User: The target is nitrate reductase from Methylobacterium, possibly just one domain of it: MAFVTLKDWRRRLAANAPHSAALKARLTPMLELGPNDCLSVSEISCGDPDCSDIETVVLVMRAGEQSRAVHIFRALREVDDADLAAACAEERQRRSAQLP
The starting design is an 82-residue minibinder: DEEDFEDLSEEELLNLIAQLAFLYELLKRSKDPEKRRRIISQFRELFRLIREIVARRPISEPFQPALDYFAEIMREFDEANQ

Structure prediction before any mutation:
């Protein structure tokens, strides 16, 4: 039932790791994250034959807050500076709405 | 090993959690009841897998709020199907 084998999944993650790390390093100061916060940048796609969606999911896990996912509707390697700025603006807006 | 999740790295576990986020976003955009049922089923299976993995190991402090968020989404799915 898995879309890929565990070995293929790990191979994909390893191939994406330099890009993911680069985007994470850029987003961390843009979002003003500290040492107790966590950030993840992952390319996720459907494995289902009738689904062709692909996106970059940014998980923002600030200490003491509910986690949020920001969705960039581009493949990881296609994410540009405008996408990153928009993702940060969306996180700030959603965070403000949740915090009061 | 395809069946051995005990050695997952933190990045691999975060990728599984990101897949939950992807499925939830996909569900919001899906209108077809059969497609929606498949997405919910995939979400439940993945969440159960993640819970089994974290039950076997200490988890980093930032993971717990993410797991709590998706656990609440799971409860919403169960309530909507009641």
């Amino acid at each position: 039932m898995a879309f890929v084998t565990l070995k293929d999944w790990r191979r994909r993650l390893a191939a994406n790791a330099p890009h993911s790390a680069a985007l994470k390093a850029r987003l961390t100061p843009m979002l003003e994250l500290g040492p107790n916060d966590c950030l993840s940048v992952s390319e996720i796609s459907c494995g289902d034959p009738d689904c062709s969606d692909i996106e970059t999911v940014v998980l923002v896990m600030r200490a003491g807050e509910q986690s949020r996912a920001v969705h960039i509707f581009r493949a990881l390697r296609e994410v540009d500076d405008a996408d990153l700025a928009a993702a940060c603006a969306e996180e700030r807006q959603r965070r403000s709405a949740q915090l009061p | 090993d395809e069946e051995d999740f005990e050695d997952l790295s933190e990045e691999e576990l975060l990728n599984l959690i990101a897949q939950l986020a992807f499925l939830y976003e996909l569900l919001k955009r899906s209108k077809d009841p059969e497609k929606r049922r498949r997405i919910i089923s995939q979400f439940r299976e993945l969440f159960r897998l993640i819970r089994e993995i974290v039950a076997r190991r200490p988890i980093s402090e930032p993971f717990q709020p993410a797991l709590d968020y998706f656990a609440e989404i799971m409860r919403e799915f169960d309530e909507a199907n009641q």
Where do they meet?

Expert: The binder's second helix lies across target strands bearing Ser40, Ile44, Val57, Leu59 and Met61, and also meets a target helix bearing Trp9, Arg10 and Leu13. Its fourth helix reaches the target loop around Gln66. All structures and effects on binding here come from a prediction model, so they are plausible estimates rather than measurements.

User: What does serine in place of the binder's Phe22 do?

Expert: Phe22, on the second helix, rests against target Ile44, Ser45, Cys46, Asp53 and Glu55. Computed binding goes down sharply. Serine keeps Ile44 and hydrogen-bonds to target Ser42, but the binder shifts, losing contacts with target Val57 and Leu59. The broad ring probably seats the helix in a way a small polar group cannot.

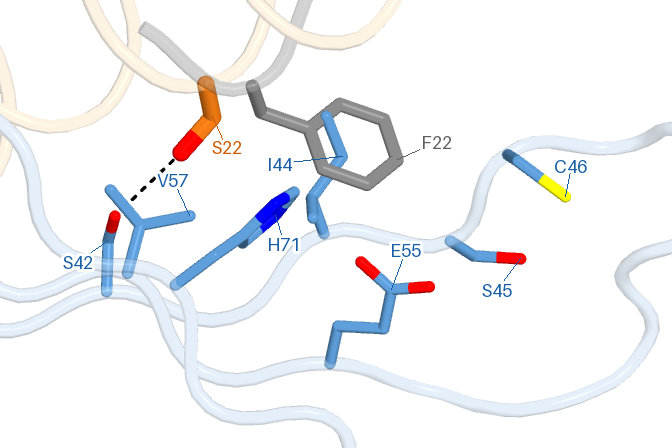
Serine (orange) in place of Phe22 (gray), with target residues including Ser42, Ile44 and Cys46 in blue. These views use one predicted model apiece and draw its polar contacts as dashes; a bond that most other predictions lack is treated as absent in the text.

User: And aspartate in place of Glu2, with isoleucine in place of Leu16?

Expert: Glu2, on the first helix, has no stable target partner, while Leu16, on the second, touches target Trp9. Computed binding hardly moves, so the starting design remains the running best. Aspartate also finds no partner, and isoleucine still meets Trp9, apparently offering a comparable hydrophobic surface.

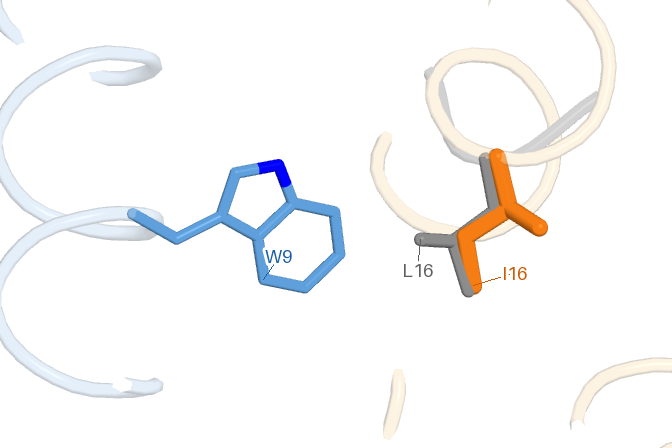
Isoleucine in place of Leu16, beside target Trp9.

User: What about methionine in place of Leu26?

Expert: Leu26, further along the second helix, contacts target Cys51. By the model, this variant is about as likely to bind, and it is not kept. Methionine meets target Cys46 instead, and binder Arg29 loses its salt bridge to target Asp53. Either hydrophobic side chain seems acceptable here.

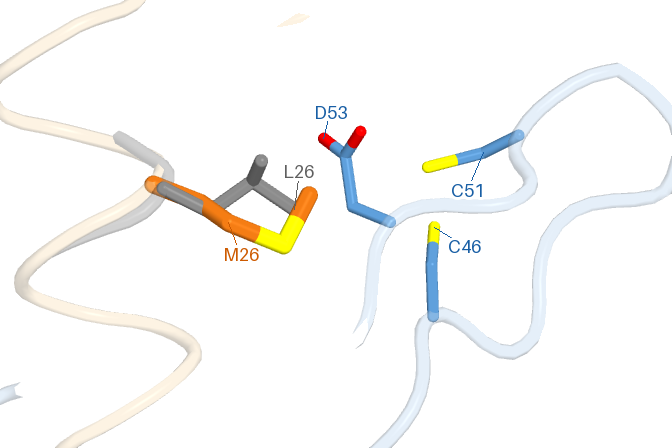
Methionine in place of Leu26, with target Cys46, Cys51 and Asp53.

User: How does glutamine in place of Pro65 fare?

Expert: Pro65, on the fourth helix, only grazes target Glu65 and Ser67. Computed binding goes up, making this the running best. Glutamine hydrogen-bonds to the backbone of target Arg62, Gly64 and Glu65. Its amide probably secures this loop through bonds that proline's ring cannot offer. Elsewhere, binder Asp7 gains a backbone hydrogen bond with target Arg10, while binder Glu11 loses its salt bridge to target Lys24.

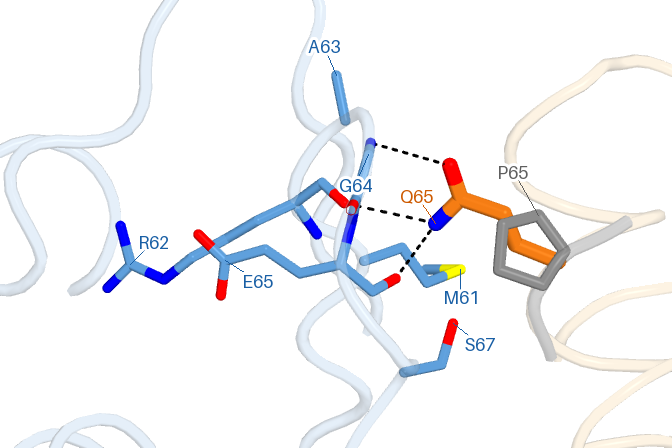
Glutamine in place of Pro65, with target Arg62, Gly64, Glu65 and Ser67.

User: With Gln65 carried forward, what does arginine in place of Glu72 do?

Expert: Glu72, also on the fourth helix, makes no lasting target contact. Computed binding stays level, and the mutation is left out. Arginine hydrogen-bonds to target Gln66, but that bond may do little more than replace one with water.

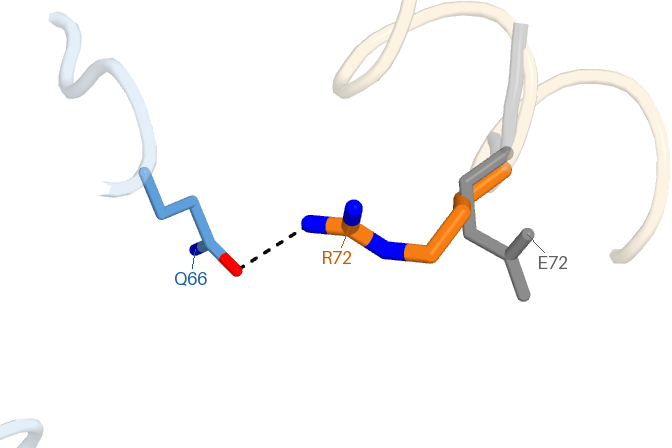
Arginine in place of Glu72, beside target Gln66.

User: What about leucine in place of Glu12 and histidine in place of Arg29?

Expert: Both sit on the second helix. Glu12 lies against target Trp9, Arg10 and Leu13 and pairs with Arg10's charge, while Arg29 forms salt bridges with target Asp53 and Glu55. The variant is far less likely to bind, by the model. Leucine retains only Trp9, and histidine has no steady partner. Losing charge pairs at both ends of the helix is a likely cause, though neither mutation can be blamed alone.

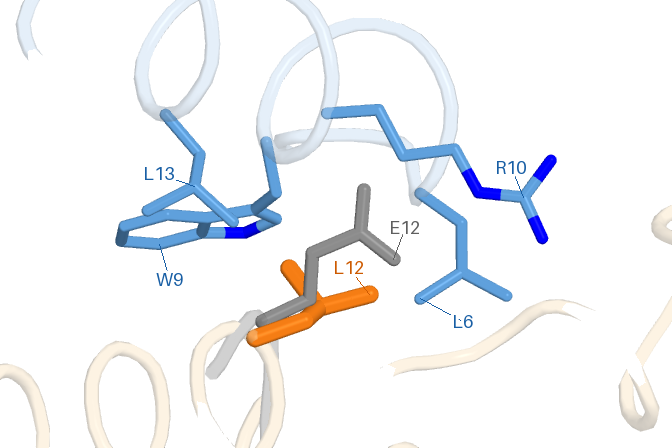
Leucine in place of Glu12, with target Leu6, Trp9, Arg10 and Leu13.

User: And valine in place of Leu16?

Expert: Leu16 leans on target Trp9 in the running best. With valine, computed binding goes down. The Trp9 contact survives, although binder Ala66 loses a backbone hydrogen bond to target Ser67. Since isoleucine is tolerated and branches similarly, valine's smaller size may be the problem.

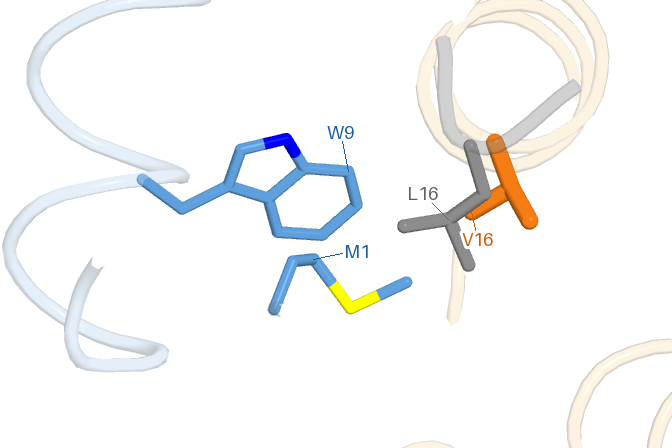
Valine in place of Leu16, with target Met1 and Trp9.

User: What happens with serine in place of Ala66?

Expert: Ala66, on the fourth helix, touches target Met61 and makes that backbone bond to Ser67. Computed binding is essentially unchanged, so alanine stays. Serine keeps the bond and adds another to Ser67, but no longer rests on Met61, perhaps an even trade.

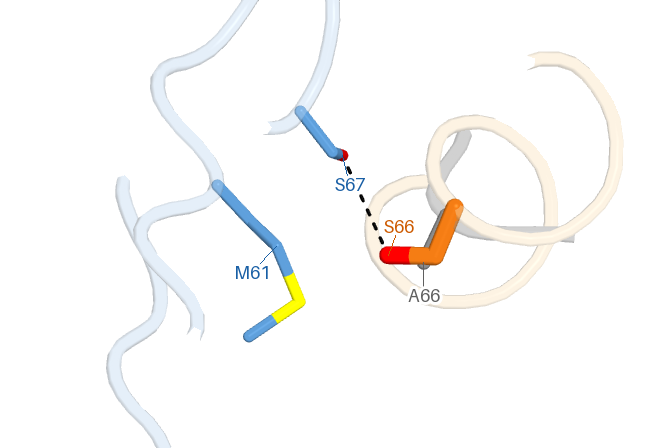
Serine in place of Ala66, with target Met61 and Ser67.

User: How about glycine in place of Ala21?

Expert: Ala21, midway along the second helix, just brushes target Val57, Leu59, Ala69 and His71. By the model, the variant is much less likely to bind. Glycine only skims Ala69, and binder Ala18 and Arg29 lose target Ile44 and Asp53, respectively. Alanine's light contacts hardly explain so large a drop. Glycine may destabilize the helix or leave a gap over the strands.

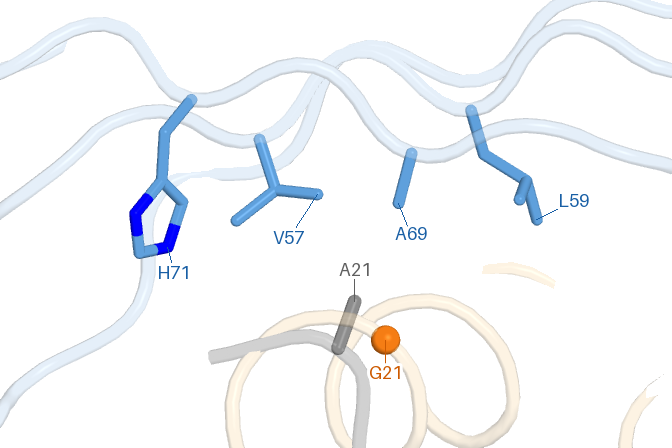
Glycine in place of Ala21, with target Val57, Leu59, Ala69 and His71.

User: What does glutamate in place of Leu14 do?

Expert: Leu14, early in the second helix, sits against target Ser40 and Met61. Computed binding goes down. Glutamate keeps Ser40 and forms a salt bridge with target Lys24, but gives up Met61. The charge pair apparently cannot make up for hydrophobic contact with the methionine.

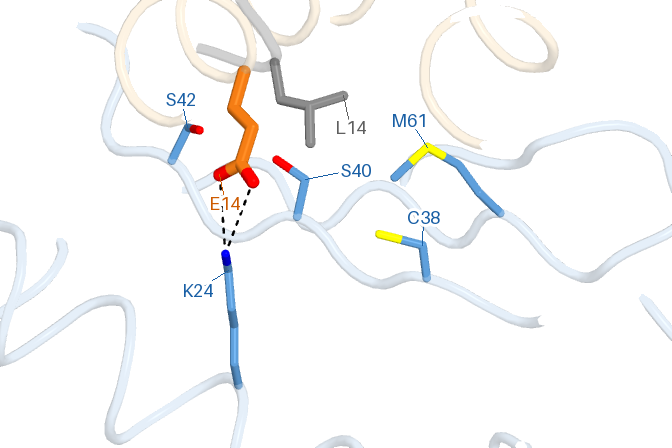
Glutamate in place of Leu14, with target Lys24, Ser40 and Met61.

User: And histidine in place of Leu14, with glycine in place of Ala18?

Expert: Leu14 covers target Ser40 and Met61, and Ala18, a turn along, meets target Ile44 and Val57. This pair leaves the design less likely to bind, by the model. Histidine touches Ser40 and makes a backbone hydrogen bond with it but loses Met61, while glycine scarcely reaches alanine's partners. Both mutations reduce nonpolar contact, so either could be responsible.

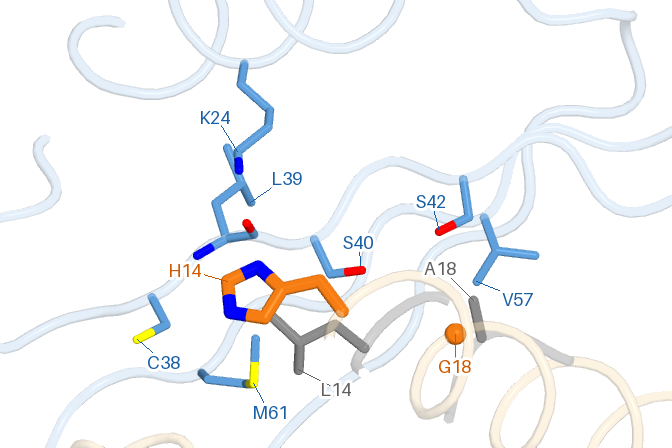
Histidine in place of Leu14 and glycine in place of Ala18, with target Ser40, Val57 and Met61.

User: What about phenylalanine in place of Leu14, with leucine in place of Ile17?

Expert: Leu14 again starts on target Ser40 and Met61, and nearby Ile17 contacts target Leu59. Computed binding goes up, and this variant becomes the running best. Phenylalanine spans target Cys38, Ser40 and Met61, while leucine only grazes Leu59. Binder Gln65 gains target Met61 and Ser67 but releases Gly64, and binder Ala66 loses its bond to Ser67. The larger ring plausibly covers this patch better, though the two mutations' effects are not separated.

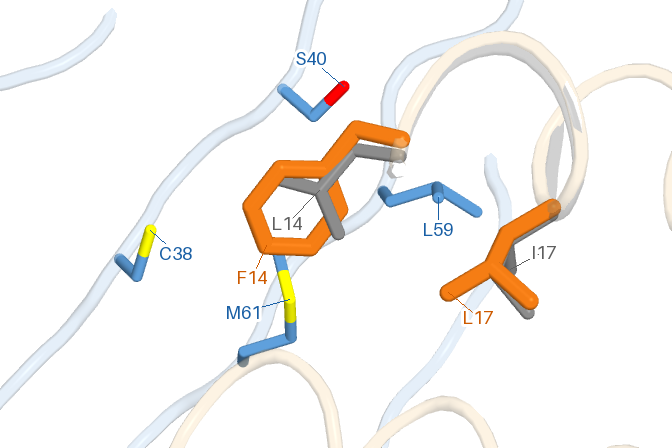
Phenylalanine in place of Leu14 and leucine in place of Ile17, with target Cys38, Ser40, Leu59 and Met61.

User: Keeping those, what do tyrosine in place of Phe5 and arginine in place of Gln42 do?

Expert: Phe5, on the first helix, touches target Leu6, and Gln42, on the third, is just within reach of target Asp48. Computed binding holds steady, and neither mutation is kept. Tyrosine preserves the Leu6 contact, and arginine forms a salt bridge with Asp48, perhaps too exposed to add much.

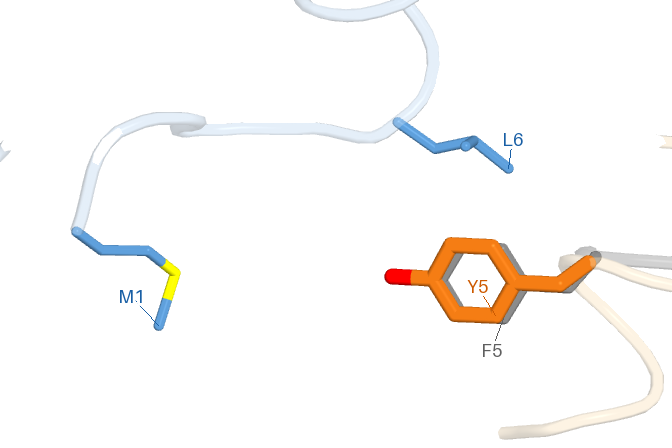
Tyrosine in place of Phe5, with target Met1 and Leu6.

User: How does histidine in place of Asn15 fare?

Expert: Asn15, on the second helix, hydrogen-bonds to target Trp9 and lies against both it and Leu13. The model finds the variant about equally likely to bind, so asparagine stays. Histidine keeps those contacts, reaches target Ser42 and Ile44, and bonds to the backbone of target Glu43. Binder Leu8 loses Trp9, however, which may offset the gains.

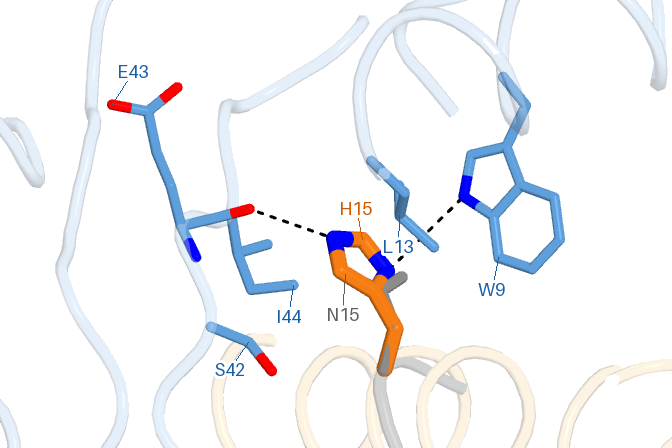
Histidine in place of Asn15, with target Trp9, Leu13, Ser42, Glu43 and Ile44.

User: What does arginine in place of Glu72 do on this running best?

Expert: Glu72 still lacks a stable partner. Once again, computed binding shows no real change, and glutamate remains. Arginine both hydrogen-bonds to target Gln66 and lies against it, suggesting that extra contact at this edge matters little.

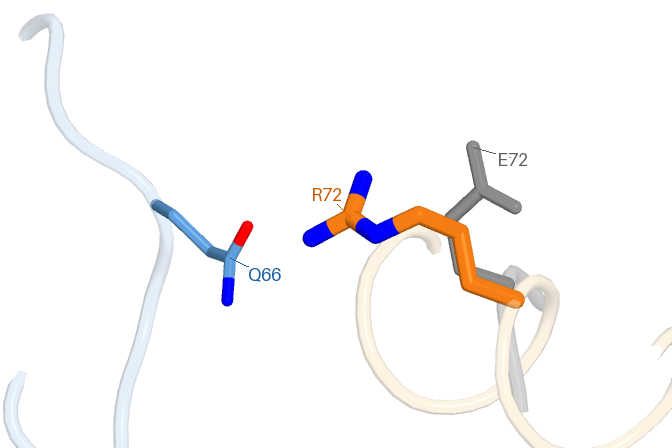
Arginine in place of Glu72, with target Gln66.

User: And glutamate in place of Leu8, with asparagine in place of Ala66?

Expert: Leu8, in the loop after the first helix, rests on target Trp9, and Ala66 on target Met61. Computed binding goes down steeply. Asparagine keeps Met61, but glutamate leaves Trp9 and only brushes target Arg10. Binder Asp4 and Phe5 lose target Leu6, and binder Asp7 loses its bond to Arg10. This suggests that the binder's first segment loosens without its leucine, although asparagine may contribute to the drop.

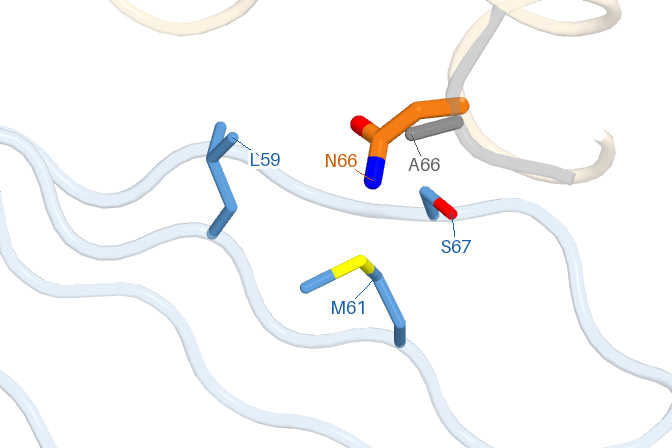
Asparagine in place of Ala66, with target Leu59, Met61 and Ser67.

User: What about alanine in place of Phe14 and aspartate in place of Asn15?

Expert: Phe14 covers target Cys38, Ser40 and Met61, while Asn15 engages target Trp9 and Leu13. The variant is less likely to bind, by the model. Aspartate preserves asparagine's contacts, but alanine merely skims target Ser40, Ser42 and Leu59, and binder Gln65 loses target Met61 and Ser67. Removing the ring is a plausible cause, though the added charge could also matter.

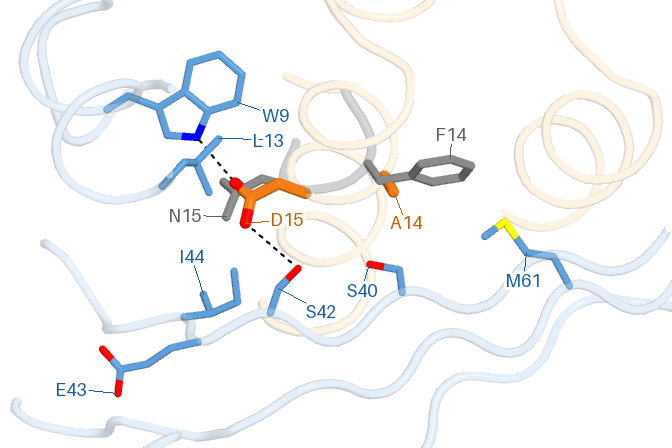
Alanine in place of Phe14 and aspartate in place of Asn15, with target Trp9, Leu13, Ser40 and Met61.

User: Which design comes out best overall?

Expert: It has glutamine in place of Pro65, phenylalanine in place of Leu14 and leucine in place of Ile17. By the model, it is far more likely to bind than the start, and its interface is predicted with confidence. Its sequence is: DEEDFEDLSEEELFNLLAQLAFLYELLKRSKDPEKRRRIISQFRELFRLIREIVARRPISEPFQQALDYFAEIMREFDEANQ

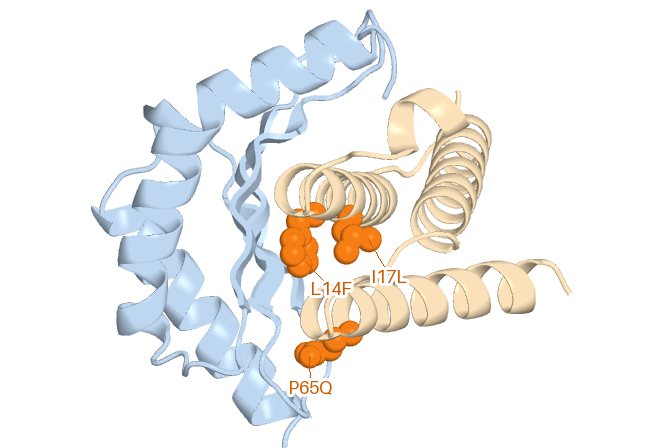
The final complex, with the target pale blue, the binder pale orange and side chains that differ from the start as orange spheres.

User: So what does this target want from a binder?

Expert: The predictions favor a helix with a hydrophobic face over the target's strands: a large nonpolar residue at binder position 14 against target Met61, Phe22 against target Ile44 and Cys46, and alanine at 21 and probably 18. Around target Trp9, they favor leucine or isoleucine at binder position 16, asparagine or histidine at 15, and probably leucine at 8. Binder Gln65 supplies hydrogen bonds to the target's loop backbone. Binder Glu12 and Arg29, changed only together, appear worth keeping opposite target Arg10 and the acidic pair Asp53 and Glu55.

The predictions disfavor serine at binder position 22, glycine at 21, valine at 16 and glutamate at 14. Extra polar contacts from positions 42, 66 and 72 bring no clear computed gain.